The target was a DUF2188 domain-containing protein.

Target sequence: MTGRPNTRDVSKRDEGWAVTKPGAERASAVLPTQAEAVSRAKEILANGGGGELRIRGKNGQVREQNTVPQGNDPKRSKG

Starting nanobody: EVQLLESGGGEVQPGGSLRLSCAASGFTISNYWSSWYRQAPGKQREWVSTIDTSGNTFYAESVKGRFTISRDNAKNTLYLQMSSLRAEDTAVYYCATYDFGSDGGPRGFKMYWGQGTLVTVKP

Predicted starting complex, target first:
């Protein structure tokens, strides 16, 4: 669906901080820290045409939402 | 073949410094996220530090201000500069590289690990 923003949530899991696509059960990545999960979510969004990053607190509520612009380097999609 | 080889471990007095190296072969290390982990005797392996493809760095709270992760792209090598070392830093240190493009099970990616290098901080 061209023109629809992608969304990634960053939230706490038992084993770390998960990057998830809303509606998906499996995480795109689970990383040791919130900061790393945020960085990975930004990479995914930038390489996927841009979109919305939602950062959730440990209580599950959105604490921050940022628009991530489309990236300029397609090689980032491999990282 | 993908390989990671750690070096630079050894014995050091409290307050001392060591620089660990992780030489990568079979791939370009700067195209991947890379981390240091450590495992003390009888403990679970714990995350220490990460550097991403853009050069952003992340640290465990226990090592912030004392350890610095970096890489040298020309040498295809990851580093961990450790300073103000303490007895609790004694561990086998492992480098790891994250292949986010792989199907790696529960994490969603595959990790490649080195063999480890031992750091001993004397009591």
């Amino acid at each position: 669906m061209t023109g629809r923003p992608n969304t990634r949530d960053v939230s706490k899991r038992d084993e770390g901080w998960a990057v998830t696509k809303p509606g998906a059960e499996r995480a795109s990545a689970v990383l040791p820290t919130q900061a790393e999960a945020v960085s990975r979510a930004k990479e995914i969004l930038a390489n996927g045409g841009g979109g919305e990053l939602r950062i959730r607190g440990k209580n599950g509520q959105v604490r921050e939402q940022n628009t991530v612009p489309q990236g300029n380097d397609p090689k980032r999609s491999k990282g | 073949e993908v390989q990671l080889l750690e070096s630079g471990g050894g014995e050091v007095q409290p307050g001392g410094s060591l620089r660990l190296s992780c030489a990568a072969s079979g791939f370009t290390i700067s195209n991947y996220w890379s981390s240091w982990y450590r495992q003390a005797p009888g403990k679970q392996r714990e995350w220490v530090s990460t550097i991403d493809t853009s050069g952003n760095t992340f640290y465990a709270e226990s090592v912030k201000g004392r350890f610095t992760i970096s890489r040298d792209n020309a040498k295809n090598t990851l580093y961990l500069q450790m300073s103000s070392l303490r007895a609790e830093d004694t561990a086998v240190y492992y480098c790891a590289t994250y292949d986010f493009g792989s199907d790696g099970g529960p994490r969603g990616f595959k990790m490649y690990w080195g063999q480890g290098t031992l750091v001993t901080v004397k009591p």

Every complex described here was modelled, and every binding outcome was predicted rather than measured.

## Round 1: Gly101

Changing binder glycine 101 (numbered sequentially along the chain) to tyrosine was predicted to be harmless, and the starting design remained the running best. This CDR3 glycine had no steady contact, and the tyrosine only grazed target Arg76, Ser77 and Lys78.

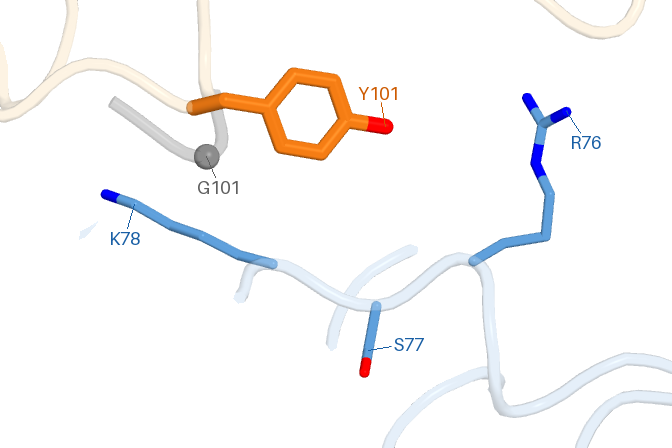
Glycine 101 to tyrosine, old residue gray and new orange, with target Arg76, Ser77 and Lys78 in blue. Dashes in these pictures mark polar contacts in a single prediction; the text goes by what most predictions agree on, which may be fewer bonds.

## Round 2: Phe58 and Phe100

Phenylalanine 58 to lysine with phenylalanine 100 to alanine was predicted to be very harmful, and both were dropped. In CDR2, Phe58 had covered target Ala35, Glu36 and Ser39; in CDR3, Phe100 had met target Ala29, Leu31 and Arg40. Without both rings, the binder could not be placed reliably.

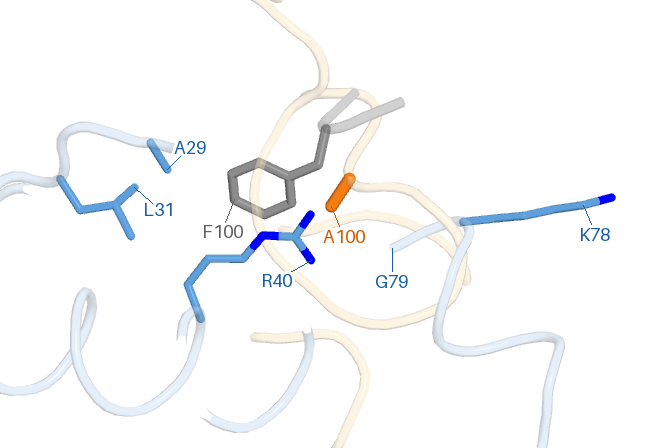
Phenylalanine 100 to alanine on the earlier pose, with target Ala29, Leu31 and Arg40.

## Round 3: Pro106

Proline 106 to valine was predicted to be helpful and entered the running best. The proline had brushed target Arg26, and the valine merely brushed Ser28. However, the backbones of binder Gly105 and Arg107 gained hydrogen bonds to target Ser28 and Arg26, respectively, suggesting that removing the rigid proline let CDR3 settle.

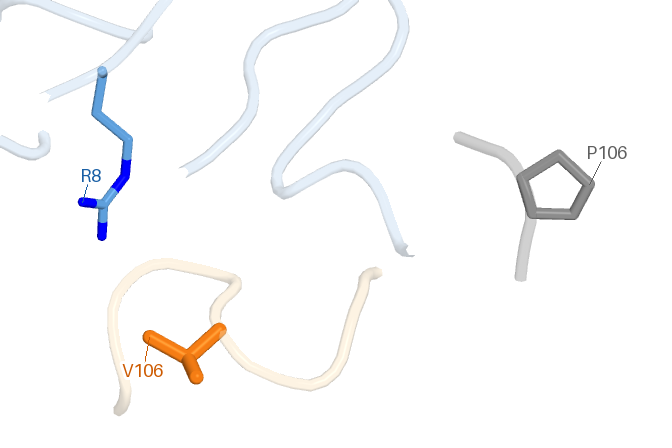
Proline 106 to valine on the new pose, with target Arg8.

## Round 4: Thr50 and Gly105

Together, threonine 50 to tyrosine and glycine 105 to leucine were predicted to be very harmful and were discarded. Thr50 had hydrogen-bonded to target Glu36, and the Gly105 backbone to target Ser28. No dependable pose emerged; either larger side chain may have crowded its site.

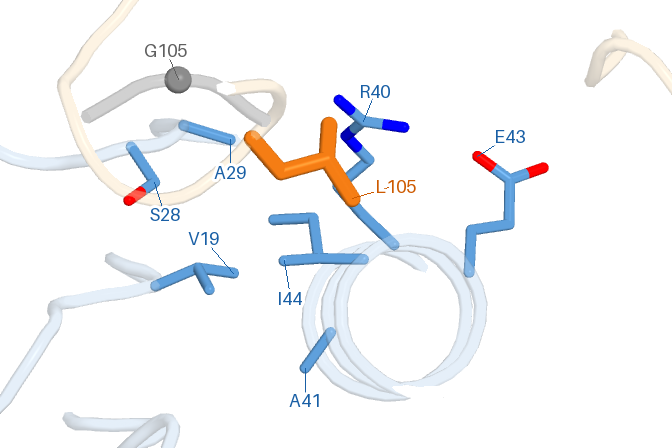
Glycine 105 to leucine on the earlier pose, with target Ser28, Arg40 and Ile44.

## Round 5: Phe100 and Phe109

Phenylalanine 100 to tryptophan with phenylalanine 109 to glutamine was predicted to be very helpful, and both were kept. In the running best, Phe100 had rested against target Ala29 and Arg40; the broader tryptophan also reached Leu31.

Phe109 had lain against target Ala29 and Val30, whereas glutamine stayed against Val30 and hydrogen-bonded to its backbone. Wider packing, the new polar bond or both may have outweighed the loss of binder Gly105's bond to target Ser28.

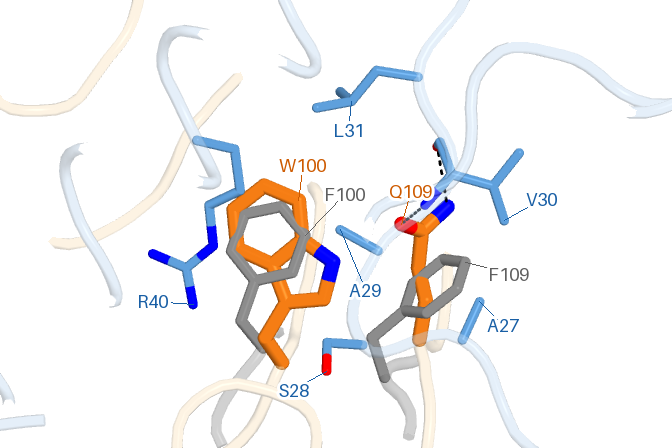
Phenylalanine 100 to tryptophan and phenylalanine 109 to glutamine, with target Ala29, Val30, Leu31 and Arg40.

## Round 6: Phe58 and Val106

Pairing phenylalanine 58 to lysine with valine 106 to alanine was predicted to be harmful, so neither stayed. Lysine retained contact with target Ala35 and Glu36 but lost Ser39, while alanine lost a faint contact with target Arg26. A flexible chain may have covered the helix less well than a ring.

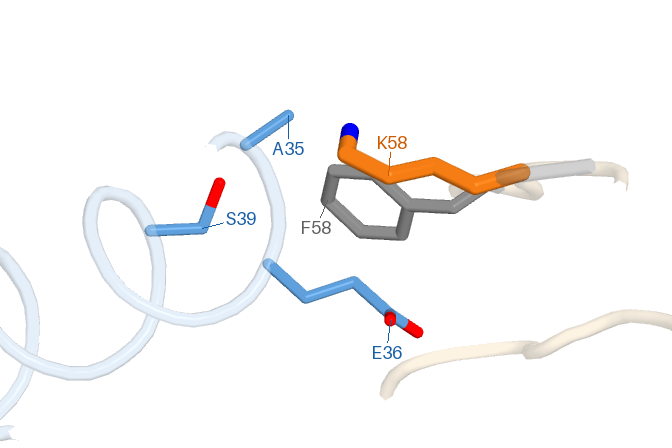
Phenylalanine 58 to lysine, with target Ala35, Glu36 and Ser39.

## Round 7: Tyr98

Tyrosine 98 to asparagine, predicted to be very harmful, was rejected. This CDR3 ring had leaned on Leu31 in a target strand, and the variant had no reliable pose. A short polar amide probably could not cover that hydrophobic side chain.

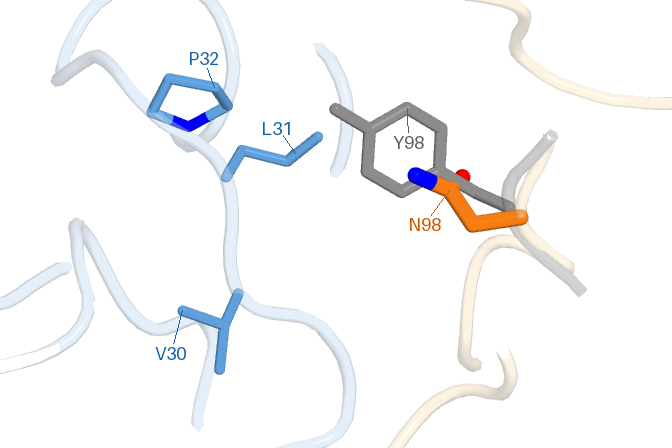
Tyrosine 98 to asparagine on the earlier pose, with target Val30, Leu31 and Pro32.

## Round 8: Asp52

Aspartate 52 to threonine was predicted to be harmless, leaving the running best unchanged. A glancing contact with target Ser39 gave way to one with Glu43, suggesting that this CDR2 position did not need its charge.

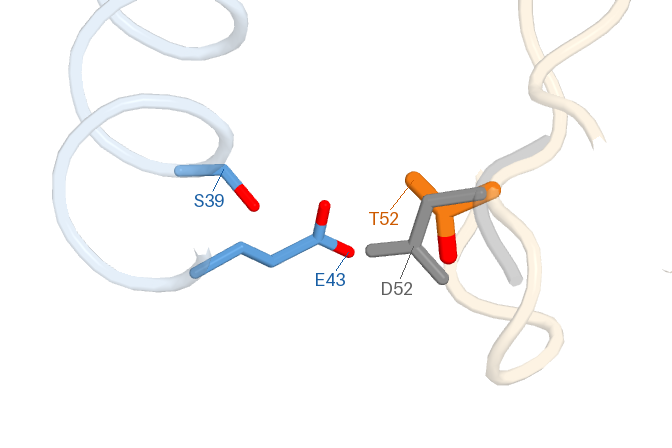
Aspartate 52 to threonine, with target Ser39 and Glu43.

## Round 9: Tyr98

Tyrosine 98 to valine was predicted to be very harmful and was dropped. Contact with target Leu31 vanished, and new hydrogen bonds elsewhere, to target Ser39 and Arg40, did not compensate. Since asparagine had also fared badly, the position seemed to need the ring's reach, which a small hydrophobic residue lacked.

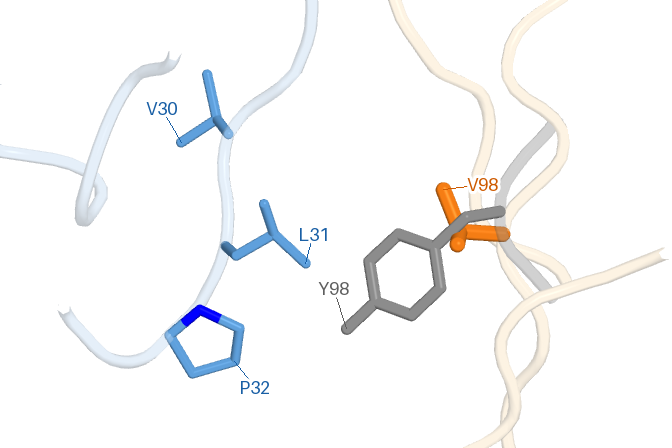
Tyrosine 98 to valine, with target Val30, Leu31 and Pro32.

## Round 10: Asp52 and Ser102

Aspartate 52 to asparagine plus serine 102 to asparagine was predicted to be harmless but was not adopted. Asn52 turned a faint contact with target Ser39 into a hydrogen bond, and position 102, previously free, grazed target Lys78. The extra bond brought no evident benefit.

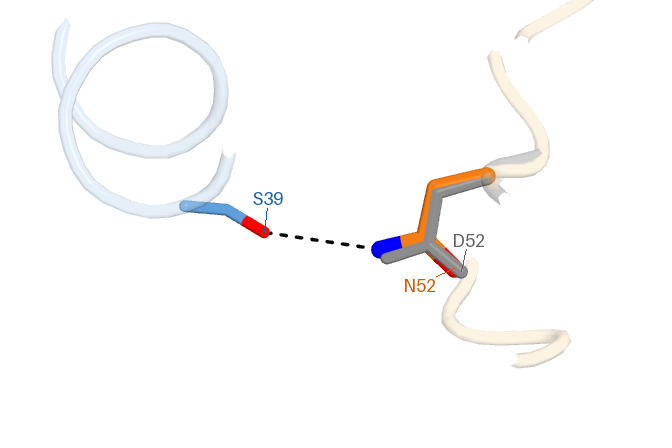
Aspartate 52 to asparagine, with target Ser39.

## Round 11: Trp33 and Gly104

Combining tryptophan 33 to isoleucine with glycine 104 to threonine was predicted to be very harmful, and neither was kept. In CDR1, Trp33 had spanned target Leu31, Glu36, Ser39, Arg40 and Glu43, hydrogen-bonding to the last. Gly104 had only skimmed target Ser28, Arg40 and Ile44. Losing the indole plausibly explained the lack of a convincing pose, though threonine may have contributed.

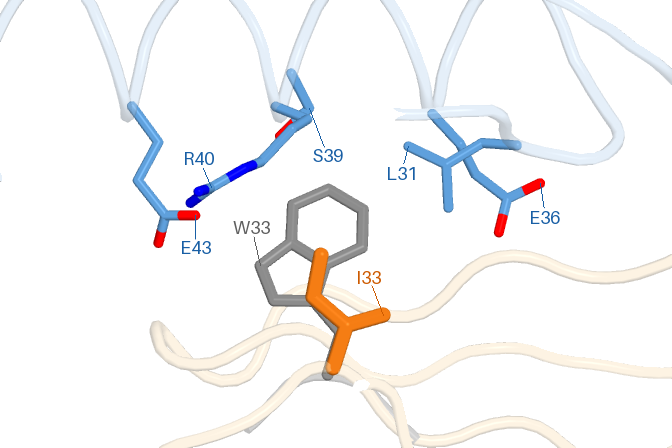
Tryptophan 33 to isoleucine on the earlier pose, with target Leu31, Glu36, Arg40 and Glu43.

## Round 12: Gly104

Glycine 104 to tyrosine was predicted to be harmless, and the running best stood. Light contacts with target Ser28, Arg40 and Ile44 were exchanged for packing against Lys21, so this part of CDR3 apparently had room for bulk.

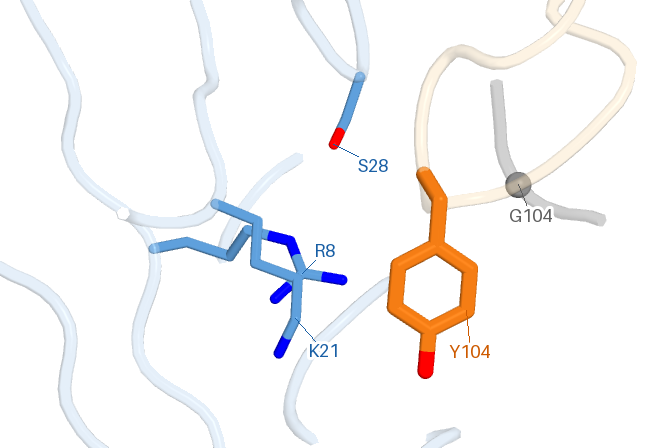
Glycine 104 to tyrosine on the new pose, with target Arg8, Lys21 and Ser28.

## Round 13: Phe58

On its own, phenylalanine 58 to isoleucine was predicted to be very harmful and was discarded. With the ring over target Ala35, Glu36 and Ser39 gone, the binder's placement became uncertain. A flat aromatic face seemed to suit this helix better than a branched chain.

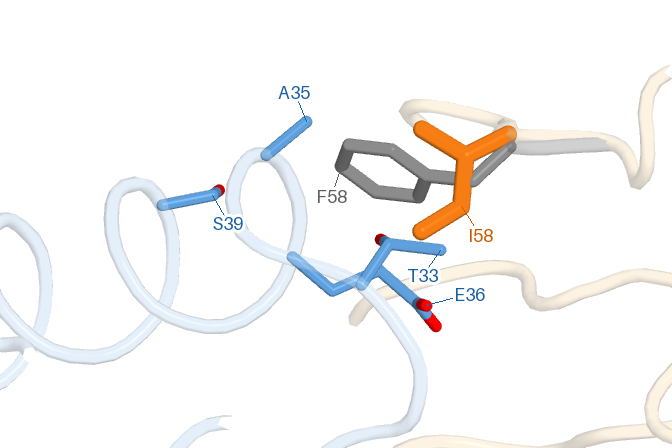
Phenylalanine 58 to isoleucine on the earlier pose, with target Ala35, Glu36 and Ser39.

## Round 14: Trp33 and Ser102

Tryptophan 33 to asparagine with serine 102 to threonine was predicted to be very harmful; both were dropped. No trustworthy pose remained. Ser102 had lacked a steady partner, so the likelier cause was losing the tryptophan that bridged target Leu31 and the helix.

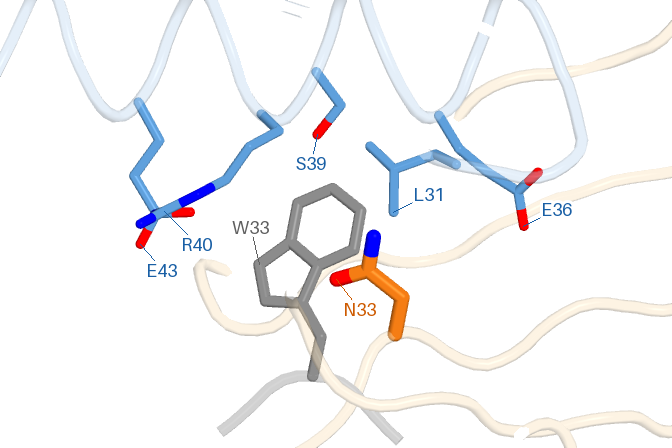
Tryptophan 33 to asparagine, with target Leu31, Glu36, Arg40 and Glu43.

## Round 15: Trp33 and Phe58

Tryptophan 33 to glutamine and phenylalanine 58 to asparagine were jointly predicted to be very harmful and were rejected. Gln33 hydrogen-bonded to the backbone of target Glu36 and Arg40, while Asn58 scarcely reached target Ala35. Binder Trp47 lost its packing against target Pro32, and binder Thr50 its bond to Glu36. New polar contacts apparently could not replace two broad rings.

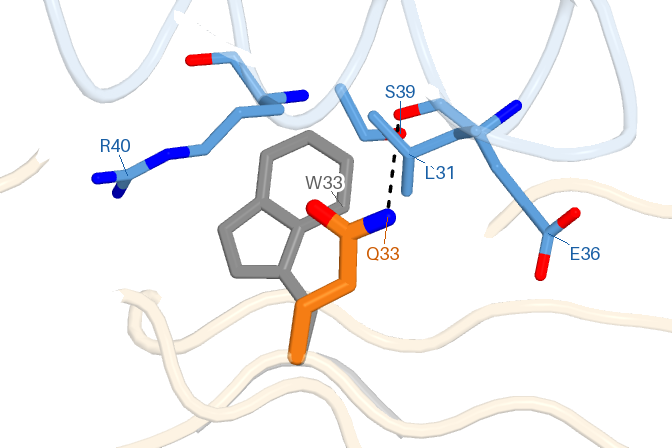
Tryptophan 33 to glutamine on the new pose, with target Leu31, Glu36, Ser39 and Arg40.

## Round 16: Trp100 and Gly108

Changing tryptophan 100 to threonine and glycine 108 to glutamine was predicted to be very harmful, so neither stayed. Trp100 had covered target Ala29, Leu31 and Arg40, while Gly108 had brushed target Arg26 and Ala27. As in round 2, no reliable pose emerged, hinting that position 100 needed a ring, although neither round isolated it.

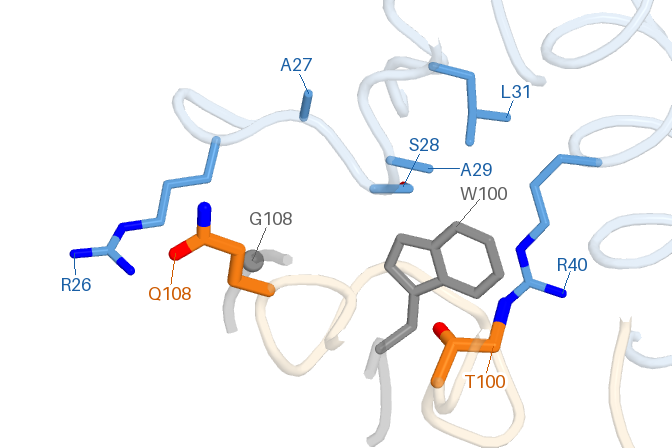
Tryptophan 100 to threonine and glycine 108 to glutamine, with target Arg26, Ala29, Leu31 and Arg40.

## Round 17: Asp52 and Gln109

Aspartate 52 to tyrosine with glutamine 109 to leucine, predicted to be very harmful, was set aside. The binder could not be confidently positioned. Leucine's side chain could not hydrogen-bond to the target's Val30 backbone, and tyrosine may have been too large beside target Ser39, which aspartate had only grazed.

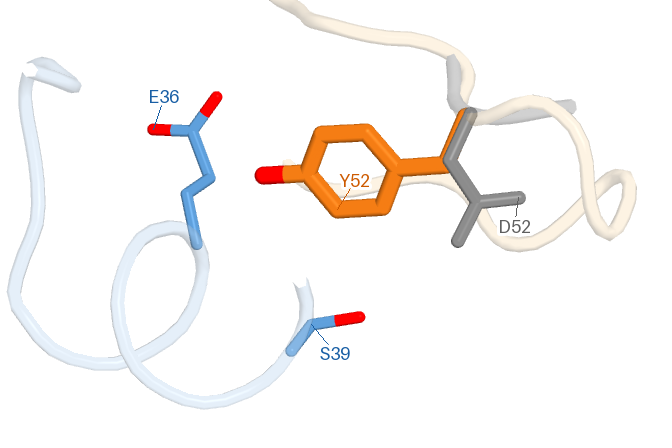
Aspartate 52 to tyrosine on the earlier pose, with target Glu36 and Ser39.

## Round 18: Asp99 and Gly104

Aspartate 99 to glutamate with glycine 104 to aspartate was predicted to be helpful, and both joined the running best. Their own contacts explained little: position 99 had no steady partner before or after, and position 104 moved from skimming target Ser28, Arg40 and Ile44 to skimming Ala24 and Glu25.

The pose shifted, however. Binder Asp103 gained a salt bridge with target Arg8, and the backbones of binder Gly101 and Gly105 bonded to target Ser28 and Arg26, respectively, so the benefit was probably indirect.

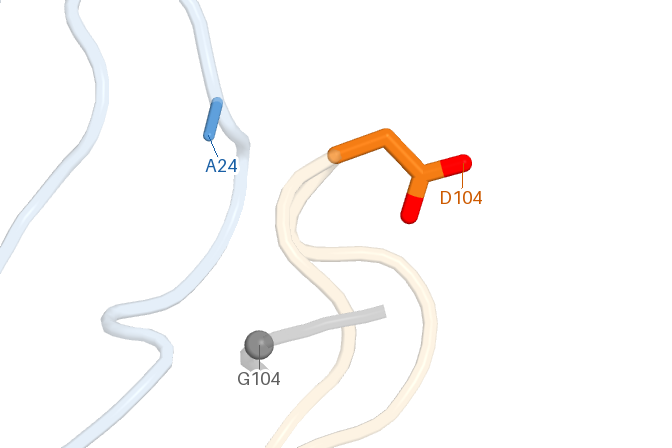
Glycine 104 to aspartate on the new pose, with target Ala24.

## What the predictions favored

The best design overall came from round 18 and carried Glu99, Trp100, Asp104, Val106 and Gln109. It was predicted to be far better than the start, with a confidently modelled interface.

Final sequence: EVQLLESGGGEVQPGGSLRLSCAASGFTISNYWSSWYRQAPGKQREWVSTIDTSGNTFYAESVKGRFTISRDNAKNTLYLQMSSLRAEDTAVYYCATYEWGSDDGVRGQKMYWGQGTLVTVKP

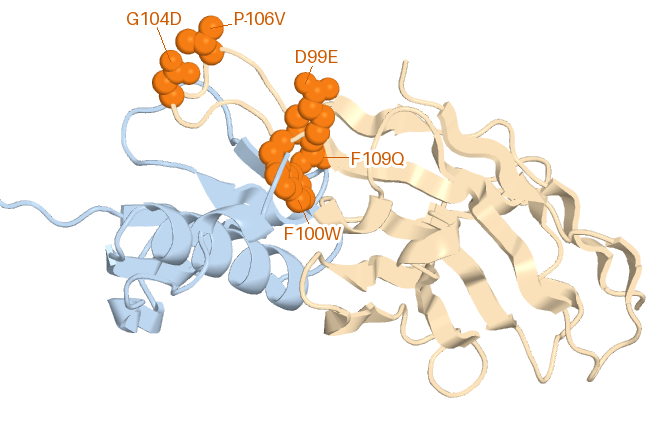
The final complex, with the target pale blue, the binder pale orange and side chains that differ from the start as orange spheres.

The predictions favored aromatic cover over target Leu31 and the helix from Ala35 to Glu43, supplied by binder Trp33, Phe58, Tyr98 and Trp100. Single changes supported this at positions 58 and 98; the evidence at 33 and 100 came from pairs. Around that core, binder Trp47 lay against target Pro32, Thr33 and Glu36, while binder Thr50 and Thr53 offered small polar partners to target Glu36 and Glu43, though none of the three was tested alone.

In CDR3, the favored design had glutamine at 109 to bond with the target's Val30 backbone, valine rather than proline at 106, and acidic Asp103 facing target Arg8 and Lys21. Binder positions 101 and 104 tolerated tyrosine, and 52 tolerated small polar residues, without gain. The predictions argued against shrinking the core rings, even in exchange for hydrogen bonds, and more tentatively against bulk at binder positions 50, 52 and 105 or leucine at 109.